# Changing an antibody against a head decoration protein, step by step

The target is a head decoration protein from Negativicutes, or possibly one domain of it: MAELITTTTGVHYDDLIGGTNVSVVTANVAVSGATLARGALLTVTDGTAAASAKGAAANAILAASVVAEDTVATVYVKGQFNRESVIVAEGDDINSHEAELRNVGIYLTSLKG

The starting binder is an antibody Fv, a pair of heavy-chain and light-chain variable domains: VH: EVQLQQSGAELVKPGASVKLSCTASGFSITGLAIHWVKQRPEKGLEWIGRIFLGKGSIKYDPKFQDKATITADTSSNTAYLQLSSLTSEDTAVYYCAGGRQAYFSYWGQGTTLTVSS VL: DIQMTQSPASLSASVGETVTITCRASGNINNNLAWYQQKQGKSPQLLVYNANYLKDGVPSRFSGSGSGTQYSLKINSLQPEDFGSYYCQHHFKTPLTFGGGTKLEIK

The predicted pose of the binder on its target:
């Protein structure tokens, strides 16, 4: 059994965190005009996050959901995250970002083989 | 992939209430913002409001704040739009729409509501 | 609240022509602008997001442009399947208002 459904820590309404072999590191960055769920793949440039466009370089994962009125987002900059739970742009493929994410300390794992 | 399936057409009398549903498949509604949109030919598309369970946020256009109530049920992956005190002005097609981001990547098929005496 | 003013309200053009539809926002929306196409009897479908990004699968003859308060959708070399209505919408702050729409008729 590769994954167990548990209640939650808050939760197991999502399976974003993929393991504990690499410590999670967060940062607070600026954001504007976004409505994004936890797990969104992000491009942070000069301290400002935006959702990664298809094929754009990515370097963070959204830790807590944001709405358009928010001006600050908490993002993961290091850790292990299940590829099935990372939210990418329409038509994009999380696996195409794997090497670049590894280069910044973000490691993709899998919920299922 | 993600699909939004809406409930069927409704014919109701003035003064009644109605509850329309929008069920997502292929993705949890906790990861989507689910929006409701009204369309009458002479008025085009009007945004009613949205529910975003990932933040616990419900927002309405002020025009609909006393007309519409948006709720959701995560166990059935379904969002709802309740319209109260119906009048002929509420006759329209109602769409649910959603996205992983702020724009609407997914649209339901629409529900026709007819308010007629 | 930010209001969207879309023009023209209707437009007739021949197959092969190039057309441009415009939207003006009453305040800066910082490229948080989407374009939708709606064919008769169907739900709207996303064409362009964030002002100038084409949704996957949308033909390259469609393009979005603009910034600040002024935005455009351009359709090069119109095809018969492009007939329908087009709407802009900002997604900057709630309420997420739509433009009044443009009905495109192909002659």
């Amino acid at each position: 059994m590769a994954e167990l459904i548990t209640t939650t820590t808050g939760v197991h309404y999502d399976d974003l965190i993929g393991g504990t072999n690499v410590s999670v590191v967060t940062a607070n960055v600026a954001v504007s005009g976004a409505t994004l769920a936890r797990g969104a793949l992000l491009t942070v440039t000069d301290g400002t996050a935006a959702a990664s466009a298809k094929g754009a370089a990515a370097n963070a994962i959204l830790a807590a959901s944001v709405v358009a009125e928010d001006t600050v987002a908490t993002v993961y900059v290091k850790g292990q995250f299940n590829r099935e739970s990372v939210i990418v742009a329409e038509g994009d493929d999380i696996n195409s970002h794997e090497a670049e994410l590894r280069n910044v300390g973000i490691y993709l794992t899998s919920l299922k083989g | 992939e993600v699909q939004l399936q809406q409930s069927g057409a409704e014919l109701v009398k003035p003064g009644a209430s109605v509850k329309l549903s929008c069920t997502a498949s292929g993705f949890s509604i906790t990861g989507l913002a689910i929006h409701w949109v009204k369309q009458r030919p002479e008025k085009g598309l009007e945004w009613i409001g949205r529910i975003f369970l990932g933040k616990g946020s419900i927002k309405y256009d002020p025009k609909f704040q006393d007309k519409a109530t948006i709720t959701a049920d995560t166990s059935s992956n379904t969002a709802y739009l309740q319209l109260s005190s119906l009048t002929s002005e509420d006759t329209a097609v109602y769409y649910c729409a959603g996205g992983r981001q702020a724009y609407f990547s997914y649209w339901g098929q629409g529900t026709t509501l007819t308010v007629s005496s | 609240d930010i209001q969207m003013t879309q023009s023209p309200a209707s437009l007739s053009a021949s197959v092969g022509e190039t057309v441009t539809i415009t939207c003006r926002a009453s305040g800066n929306i910082n490229n948080n602008l989407a374009w939708y196409q709606q064919k008769q009897g169907k739900s709207p479908q996303l064409l362009v997001y964030n002002a100038n990004y084409l949704k996957d699968g949308v033909p390259s003859r469609f393009s979005g442009s603009g910034s600040g308060t002024q935005y455009s959708l351009k359709i090069n070399s119109l095809q018969p399947e492009d007939f329908g209505s087009y709407y802009c919408q900002h997604h900057f702050k709630t309420p997420l208002t739509f433009g009044g729409g443009t009905k495109l008729e192909i002659k």

Residues are numbered sequentially along each chain. The structures and binding effects described here may be plausible, but all are computed, not measured.

The target site is mostly loops. It offers a largely nonpolar patch around Leu36, Ala37 and Val67, another foothold at Ile87, and charges at Lys54, Glu69, Asp70 and Glu90. The antibody meets it with its binding loops, the CDRs. Each step changes the incumbent, the best design so far, and is judged against it.

## 1. Do heavy-chain F52W and light-chain F92S and T94V help or hurt?

They are predicted to hurt badly. In the starting design, heavy-chain Phe52 in CDR-H2 rests against the target's Thr35, Leu36, Ala37, Ser65 and Val67. In CDR-L3, Phe92 covers target Gly33 and Thr94 hydrogen-bonds to target Glu69.

The variant has no reliable binding pose. Tryptophan may crowd the patch, serine gives up a ring and valine lacks threonine's hydroxyl, so any of the three could be responsible.

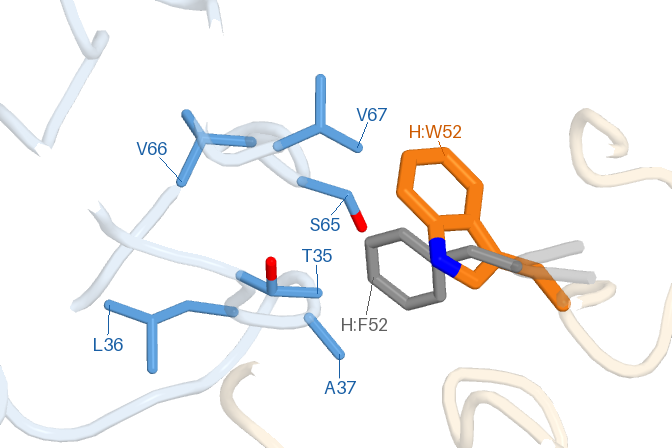
Heavy-chain F52W overlaid on the earlier pose near target Leu36, Ala37 and Val67, with the old side chain gray, the new one orange and target residues blue. The close-ups each come from a single predicted structure, whose polar contacts are dashed; the text goes by what most predictions agree on, which may be fewer bonds.

## 2. Would ordering heavy-chain S57I with light-chain N30Q give me a better binder?

No, the prediction is a much worse one. Ser57 in CDR-H2 only grazes target Val67, and Asn30 in CDR-L1 only grazes target Ser32. With both enlarged, the antibody finds no convincing placement. Such faint contacts explain little, though there may be no room for bigger side chains.

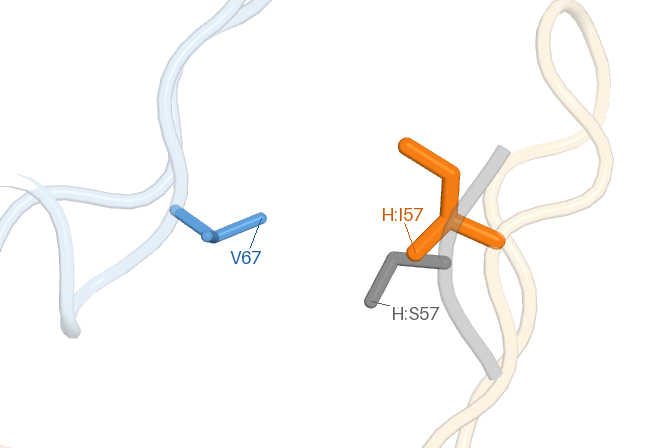
Heavy-chain S57I overlaid on the earlier pose beside target Val67.

## 3. Is heavy-chain G54A with A102S an upgrade?

Yes, a predicted upgrade. Gly54 in CDR-H2 makes a backbone hydrogen bond to target Ser65, while its replacement nestles against target Ala37. In CDR-H3, Ala102 brushes target Gly33 and Thr35, and serine brushes only Thr35.

A methyl group filling a small nonpolar gap is an appealing explanation, but the changes are not tested separately. Both carry forward in the new incumbent.

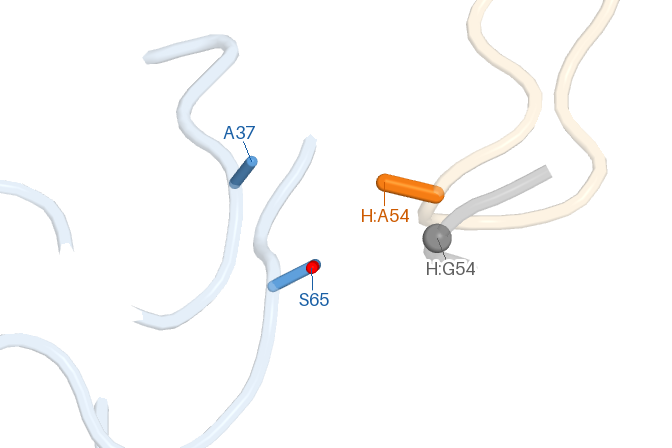
Heavy-chain G54A with target Ala37 and Ser65.

## 4. What do heavy-chain F52M and light-chain H91R do to affinity?

They sharply reduce predicted affinity, and leave no dependable pose. Flexible methionine replaces the flat Phe52 ring lying on target Thr35, Leu36, Ala37 and Val67. In CDR-L3, a long, charged arginine replaces a histidine that just reaches target Gly33. Either looser packing or an awkwardly placed charge could be the cause.

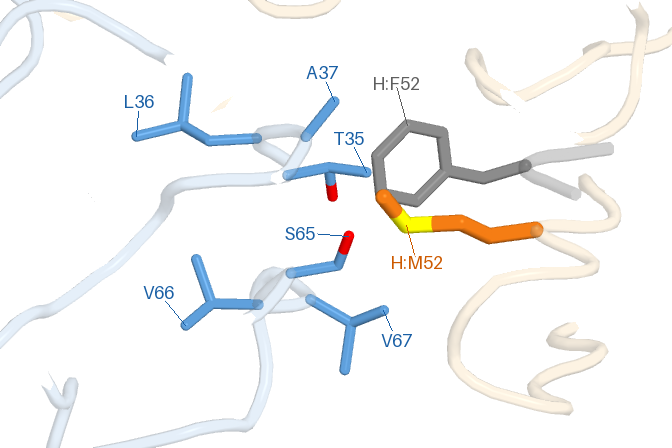
Heavy-chain F52M with target Thr35, Leu36, Ala37 and Val67.

## 5. Should I expect heavy-chain Y106I to boost binding?

No, expect a steep decline. Tyr106 in CDR-H3 hydrogen-bonds to target Glu90, whereas isoleucine makes no lasting contact. Heavy-chain Arg100 also shifts from target Ile87 toward Leu36, Ser52 and Ala89, and light-chain Phe92 leaves target Gly33.

This single change shows that the tyrosine matters, probably because its ring holds a hydroxyl within reach of the carboxylate.

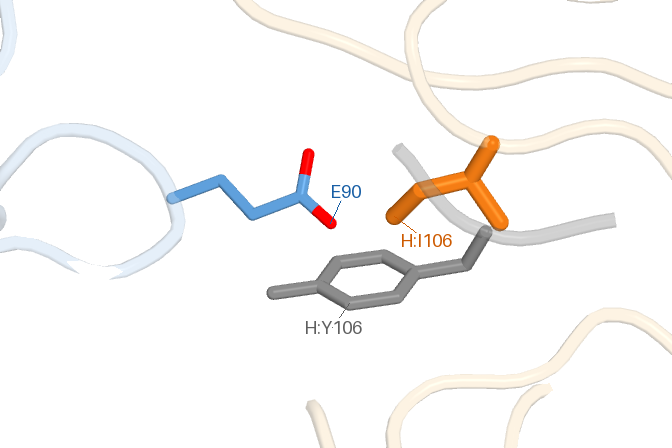
Heavy-chain Y106I with target Glu90.

## 6. Is heavy-chain S57W with light-chain Y53V and T94K likely to gain or lose affinity?

It is predicted to lose a great deal. In the incumbent, Ser57 skims target Val67, Tyr53 in CDR-L2 leans on target Ala53, and Thr94 lightly touches target Glu69. A lysine near that glutamate looks attractive, but it arrives with a bulky tryptophan and a lost ring. No credible pose emerges to show whether the charges pair.

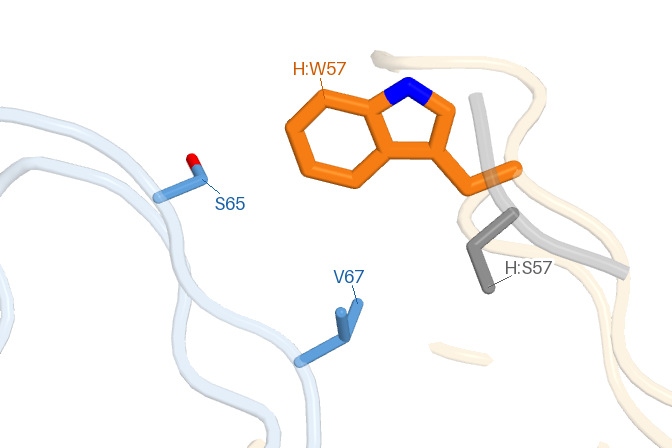
Heavy-chain S57W overlaid on the earlier pose near target Ser65 and Val67.

## 7. Do heavy-chain F52L and light-chain D56W and F92M help or hurt?

They hurt severely in the prediction, and the binding pose becomes uncertain. Leucine is hydrophobic but lacks the broad face Phe52 presents to the target's nonpolar patch. Tryptophan cannot keep the salt bridge between Asp56 in CDR-L2 and target Lys54, and methionine replaces the ring over target Gly33. The damage cannot be assigned to any one change.

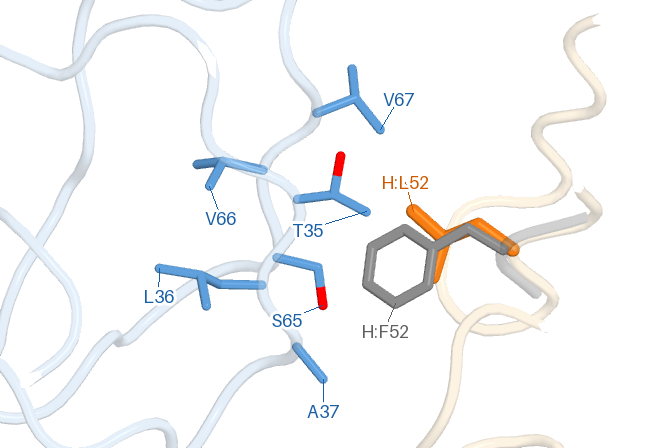
Heavy-chain F52L overlaid on the earlier pose near target Leu36, Ala37 and Val67.

## 8. Would ordering heavy-chain K55I give me a better binder?

No, a far worse one is predicted. Lys55 in CDR-H2 lies along target Ser65 and Val67, hydrogen-bonds to the Ser65 backbone and forms a salt bridge with target Asp70. With isoleucine, there is no trustworthy pose.

Lysine combines a greasy stalk with a charged tip, and this spot seems to need that reach and polarity. Isoleucine offers only the grease.

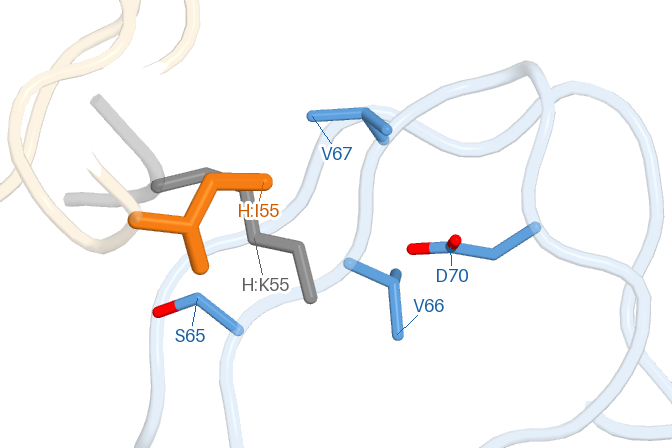
Heavy-chain K55I with target Ser65, Val67 and Asp70.

## 9. Is heavy-chain S57W alone an upgrade?

No, a major predicted downgrade. Serine hardly meets target Val67, yet tryptophan here is enough to unsettle the whole pose. This change could therefore account for step 6 by itself. Together with the isoleucine in step 2, it suggests that this position needs to stay small.

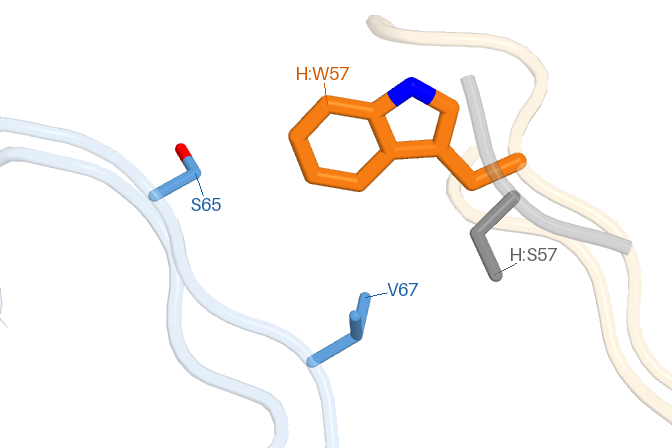
Heavy-chain S57W overlaid on the earlier pose beside target Ser65 and Val67.

## 10. What do heavy-chain K55N and light-chain K55R do to affinity?

They greatly reduce predicted affinity, with no clear pose remaining. Asparagine is polar, but short and uncharged, so it cannot reproduce heavy-chain Lys55's bridge to target Asp70. Light-chain Lys55 in CDR-L2 rests on target Glu90, and arginine at least preserves its charge. Step 8 makes the heavy-chain change the likelier cause, without clearing the other.

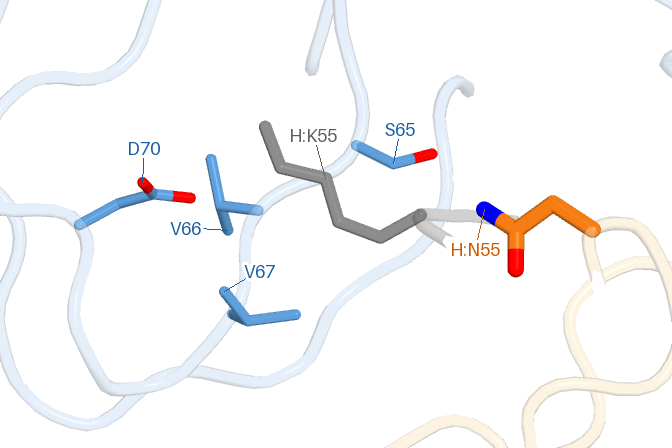
Heavy-chain K55N with target Ser65, Val67 and Asp70.

## 11. Should I expect light-chain Y49T to boost binding?

No, expect about the same binding. This framework tyrosine brushes target Ala53, Lys54, Ala89 and Glu90, while the smaller threonine loses touch with them.

Elsewhere, light-chain Phe92 leaves target Gly33, but light-chain His91 gains a hydrogen bond to that residue's backbone and some new packing appears. The tyrosine seems to contribute little, and the incumbent stays.

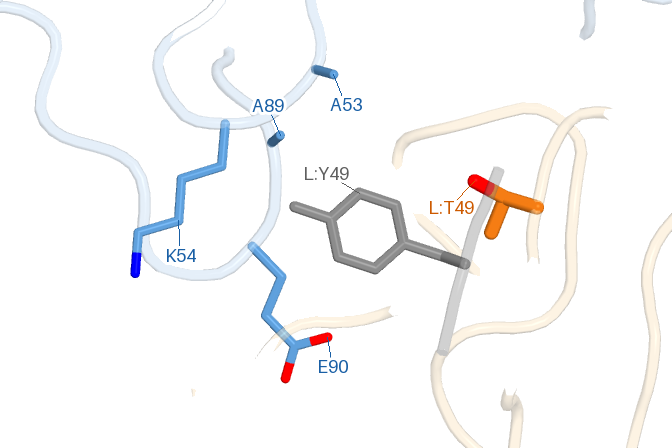
Light-chain Y49T with target Ala53, Lys54, Ala89 and Glu90.

## 12. Is heavy-chain G31K likely to gain or lose affinity?

It is predicted to gain. Gly31 in CDR-H1 scarcely touches target Ala37, whereas lysine extends to lie against target Ile87. Heavy-chain Ser105 also picks up a hydrogen bond to target Glu90.

No salt bridge appears for the new lysine, so the benefit may come from its hydrocarbon stalk covering the isoleucine. G31K joins the incumbent.

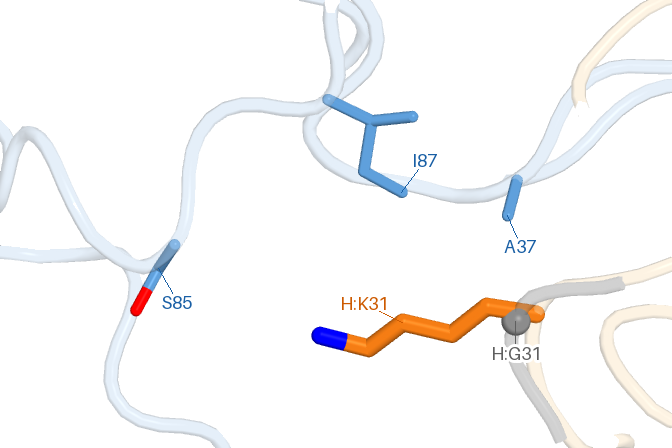
Heavy-chain G31K with target Ala37, Ser85 and Ile87.

## 13. Do heavy-chain S28P, R100K and Y103P help or hurt?

They are predicted to help. Position 28 in CDR-H1 and position 103 in CDR-H3 have no stable target contact before or after. Lys100 keeps arginine's packing against target Ile87 but drops its hydrogen bond to the Val88 backbone.

Neighboring heavy-chain Gln101 gains packing on target Val88 and hydrogen bonds to the backbones of target Leu41 and Ala89, while light-chain Phe92 leaves target Gly33. Prolines restrict backbone motion and may favor a useful loop shape, but the credit belongs to the trio. All three carry forward.

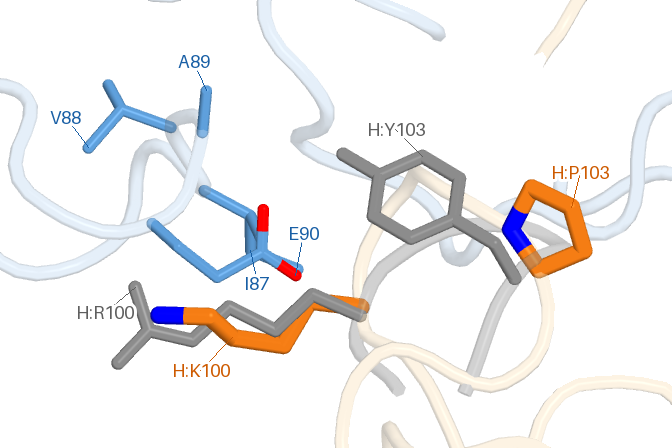
Heavy-chain R100K and Y103P with target Ile87, Val88, Ala89 and Glu90.

## 14. Would ordering heavy-chain R50G, F52Y and S105N give me a better binder?

No, the predicted binder is much worse. Tyr52 keeps most of phenylalanine's packing and adds hydrogen bonds to the backbones of target Leu36 and Ala37. Gly50 in CDR-H2 gives up arginine's glancing contacts with target Val67 and Glu69, and Asn105 in CDR-H3 just grazes target Glu90.

Meanwhile, heavy-chain Lys31 loses target Ile87, and heavy-chain Ala54 loses both its packing on target Ala37 and its backbone bond to target Ser65. The hydroxyl or the glycine may displace the loops, costing more than the new bonds return.

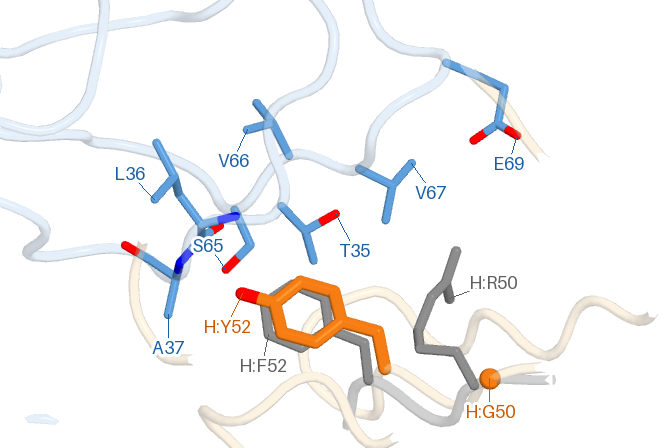
Heavy-chain F52Y and R50G with target Leu36, Ala37, Val67 and Glu69.

## 15. Is heavy-chain R50L with light-chain D56N an upgrade?

No, more of a predicted sidegrade, so neither is kept. Leu50 loses arginine's faint contacts. Neutral Asn56 gives up the salt bridge to target Lys54, only skimming it and target Glu90. Heavy-chain Gln101 trades contacts with target Leu36, Leu41 and Val88 for a hydrogen bond to the Ser52 backbone.

The bridge appears dispensable here, perhaps because water competes well for such charges.

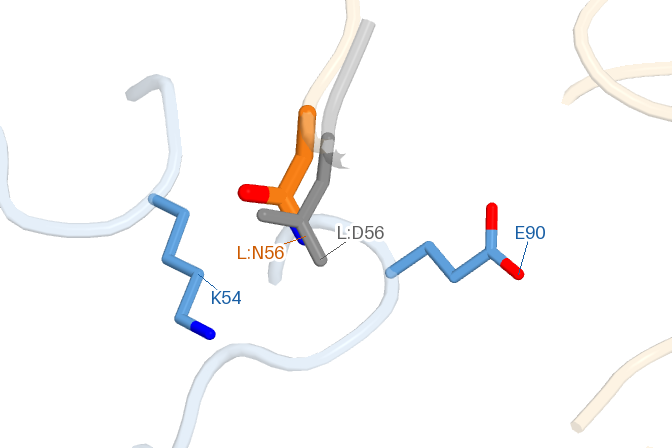
Light-chain D56N with target Lys54 and Glu90.

## 16. What do heavy-chain S102N and light-chain K93H do to affinity?

They leave predicted affinity about where it is. Neither serine nor asparagine at 102 holds a target contact, and histidine rests on target Glu69 as Lys93 in CDR-L3 does.

Heavy-chain Gln101 again bonds to the target's Ser52 backbone, this time leaving Leu41, Val88 and Ala89. Its exact partners seem negotiable. The incumbent stands.

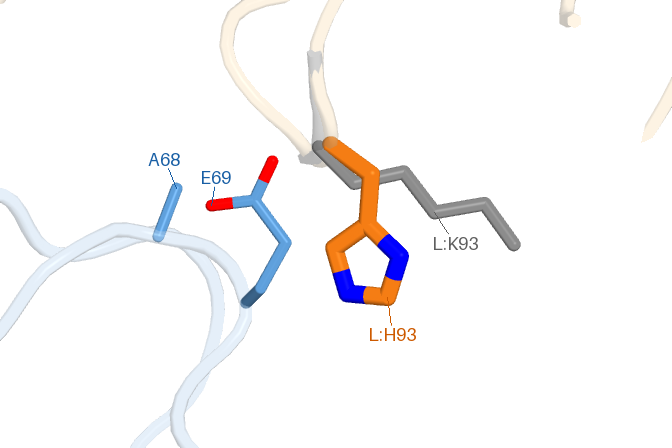
Light-chain K93H with target Ala68 and Glu69.

## 17. Should I expect light-chain K93R to boost binding?

No, expect essentially no change. Arginine lies against target Glu69 just as lysine does, and neither forms a salt bridge. Since histidine also fits, this position seems to supply packing more than charge pairing. Lys93 stays.

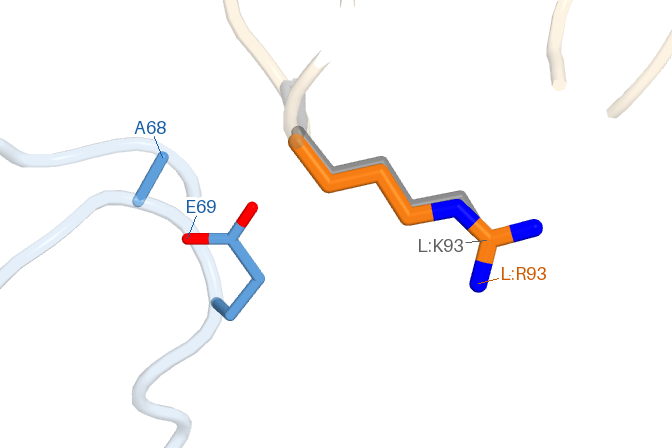
Light-chain K93R with target Ala68 and Glu69.

## What this target wants

The best design is the incumbent from step 13: VH: EVQLQQSGAELVKPGASVKLSCTASGFPITKLAIHWVKQRPEKGLEWIGRIFLAKGSIKYDPKFQDKATITADTSSNTAYLQLSSLTSEDTAVYYCAGGKQSPFSYWGQGTTLTVSS VL: DIQMTQSPASLSASVGETVTITCRASGNINNNLAWYQQKQGKSPQLLVYNANYLKDGVPSRFSGSGSGTQYSLKINSLQPEDFGSYYCQHHFKTPLTFGGGTKLEIK

It carries heavy-chain S28P, G31K, G54A, R100K, A102S and Y103P, with the light chain unchanged. It is predicted to bind far better than the start, through a confidently modelled interface.

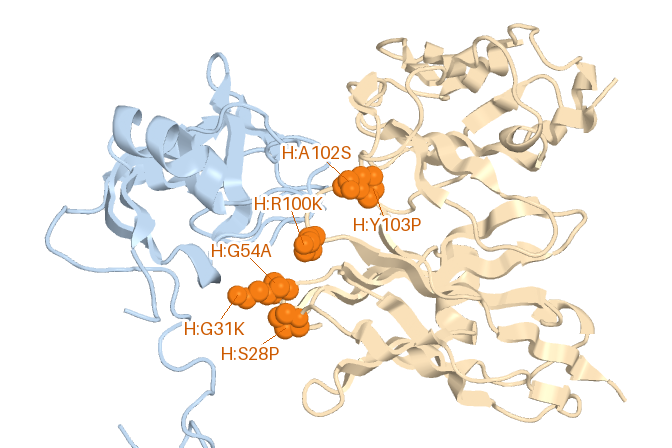
The final complex, with the target pale blue, the binder pale orange and side chains that differ from the start as orange spheres.

The predictions favor an interface carried mainly by the heavy chain. Single changes support a long, positive Lys55 reaching target Asp70, a hydrogen-bonding Tyr106 at target Glu90, and Lys31 against target Ile87. Phenylalanine looks the safest choice at heavy-chain 52 over the nonpolar patch, although every replacement comes with other changes. Small Ala54 beside target Ala37, Phe27 and Lys100 on target Ile87, and Gln101 bonding to target backbone complete the heavy-chain surface.

On the light chain, Asn32, Tyr53, His91 and Thr94 meet target Ser32, Ala53, Gly33 and Glu69, respectively. Light-chain positions 49, 56 and 93 each tolerate some substitution without a predicted gain. The predictions argue against bulk at heavy-chain 57, and against trading the polar tips of heavy-chain Lys55 or Tyr106 for a purely hydrophobic side chain.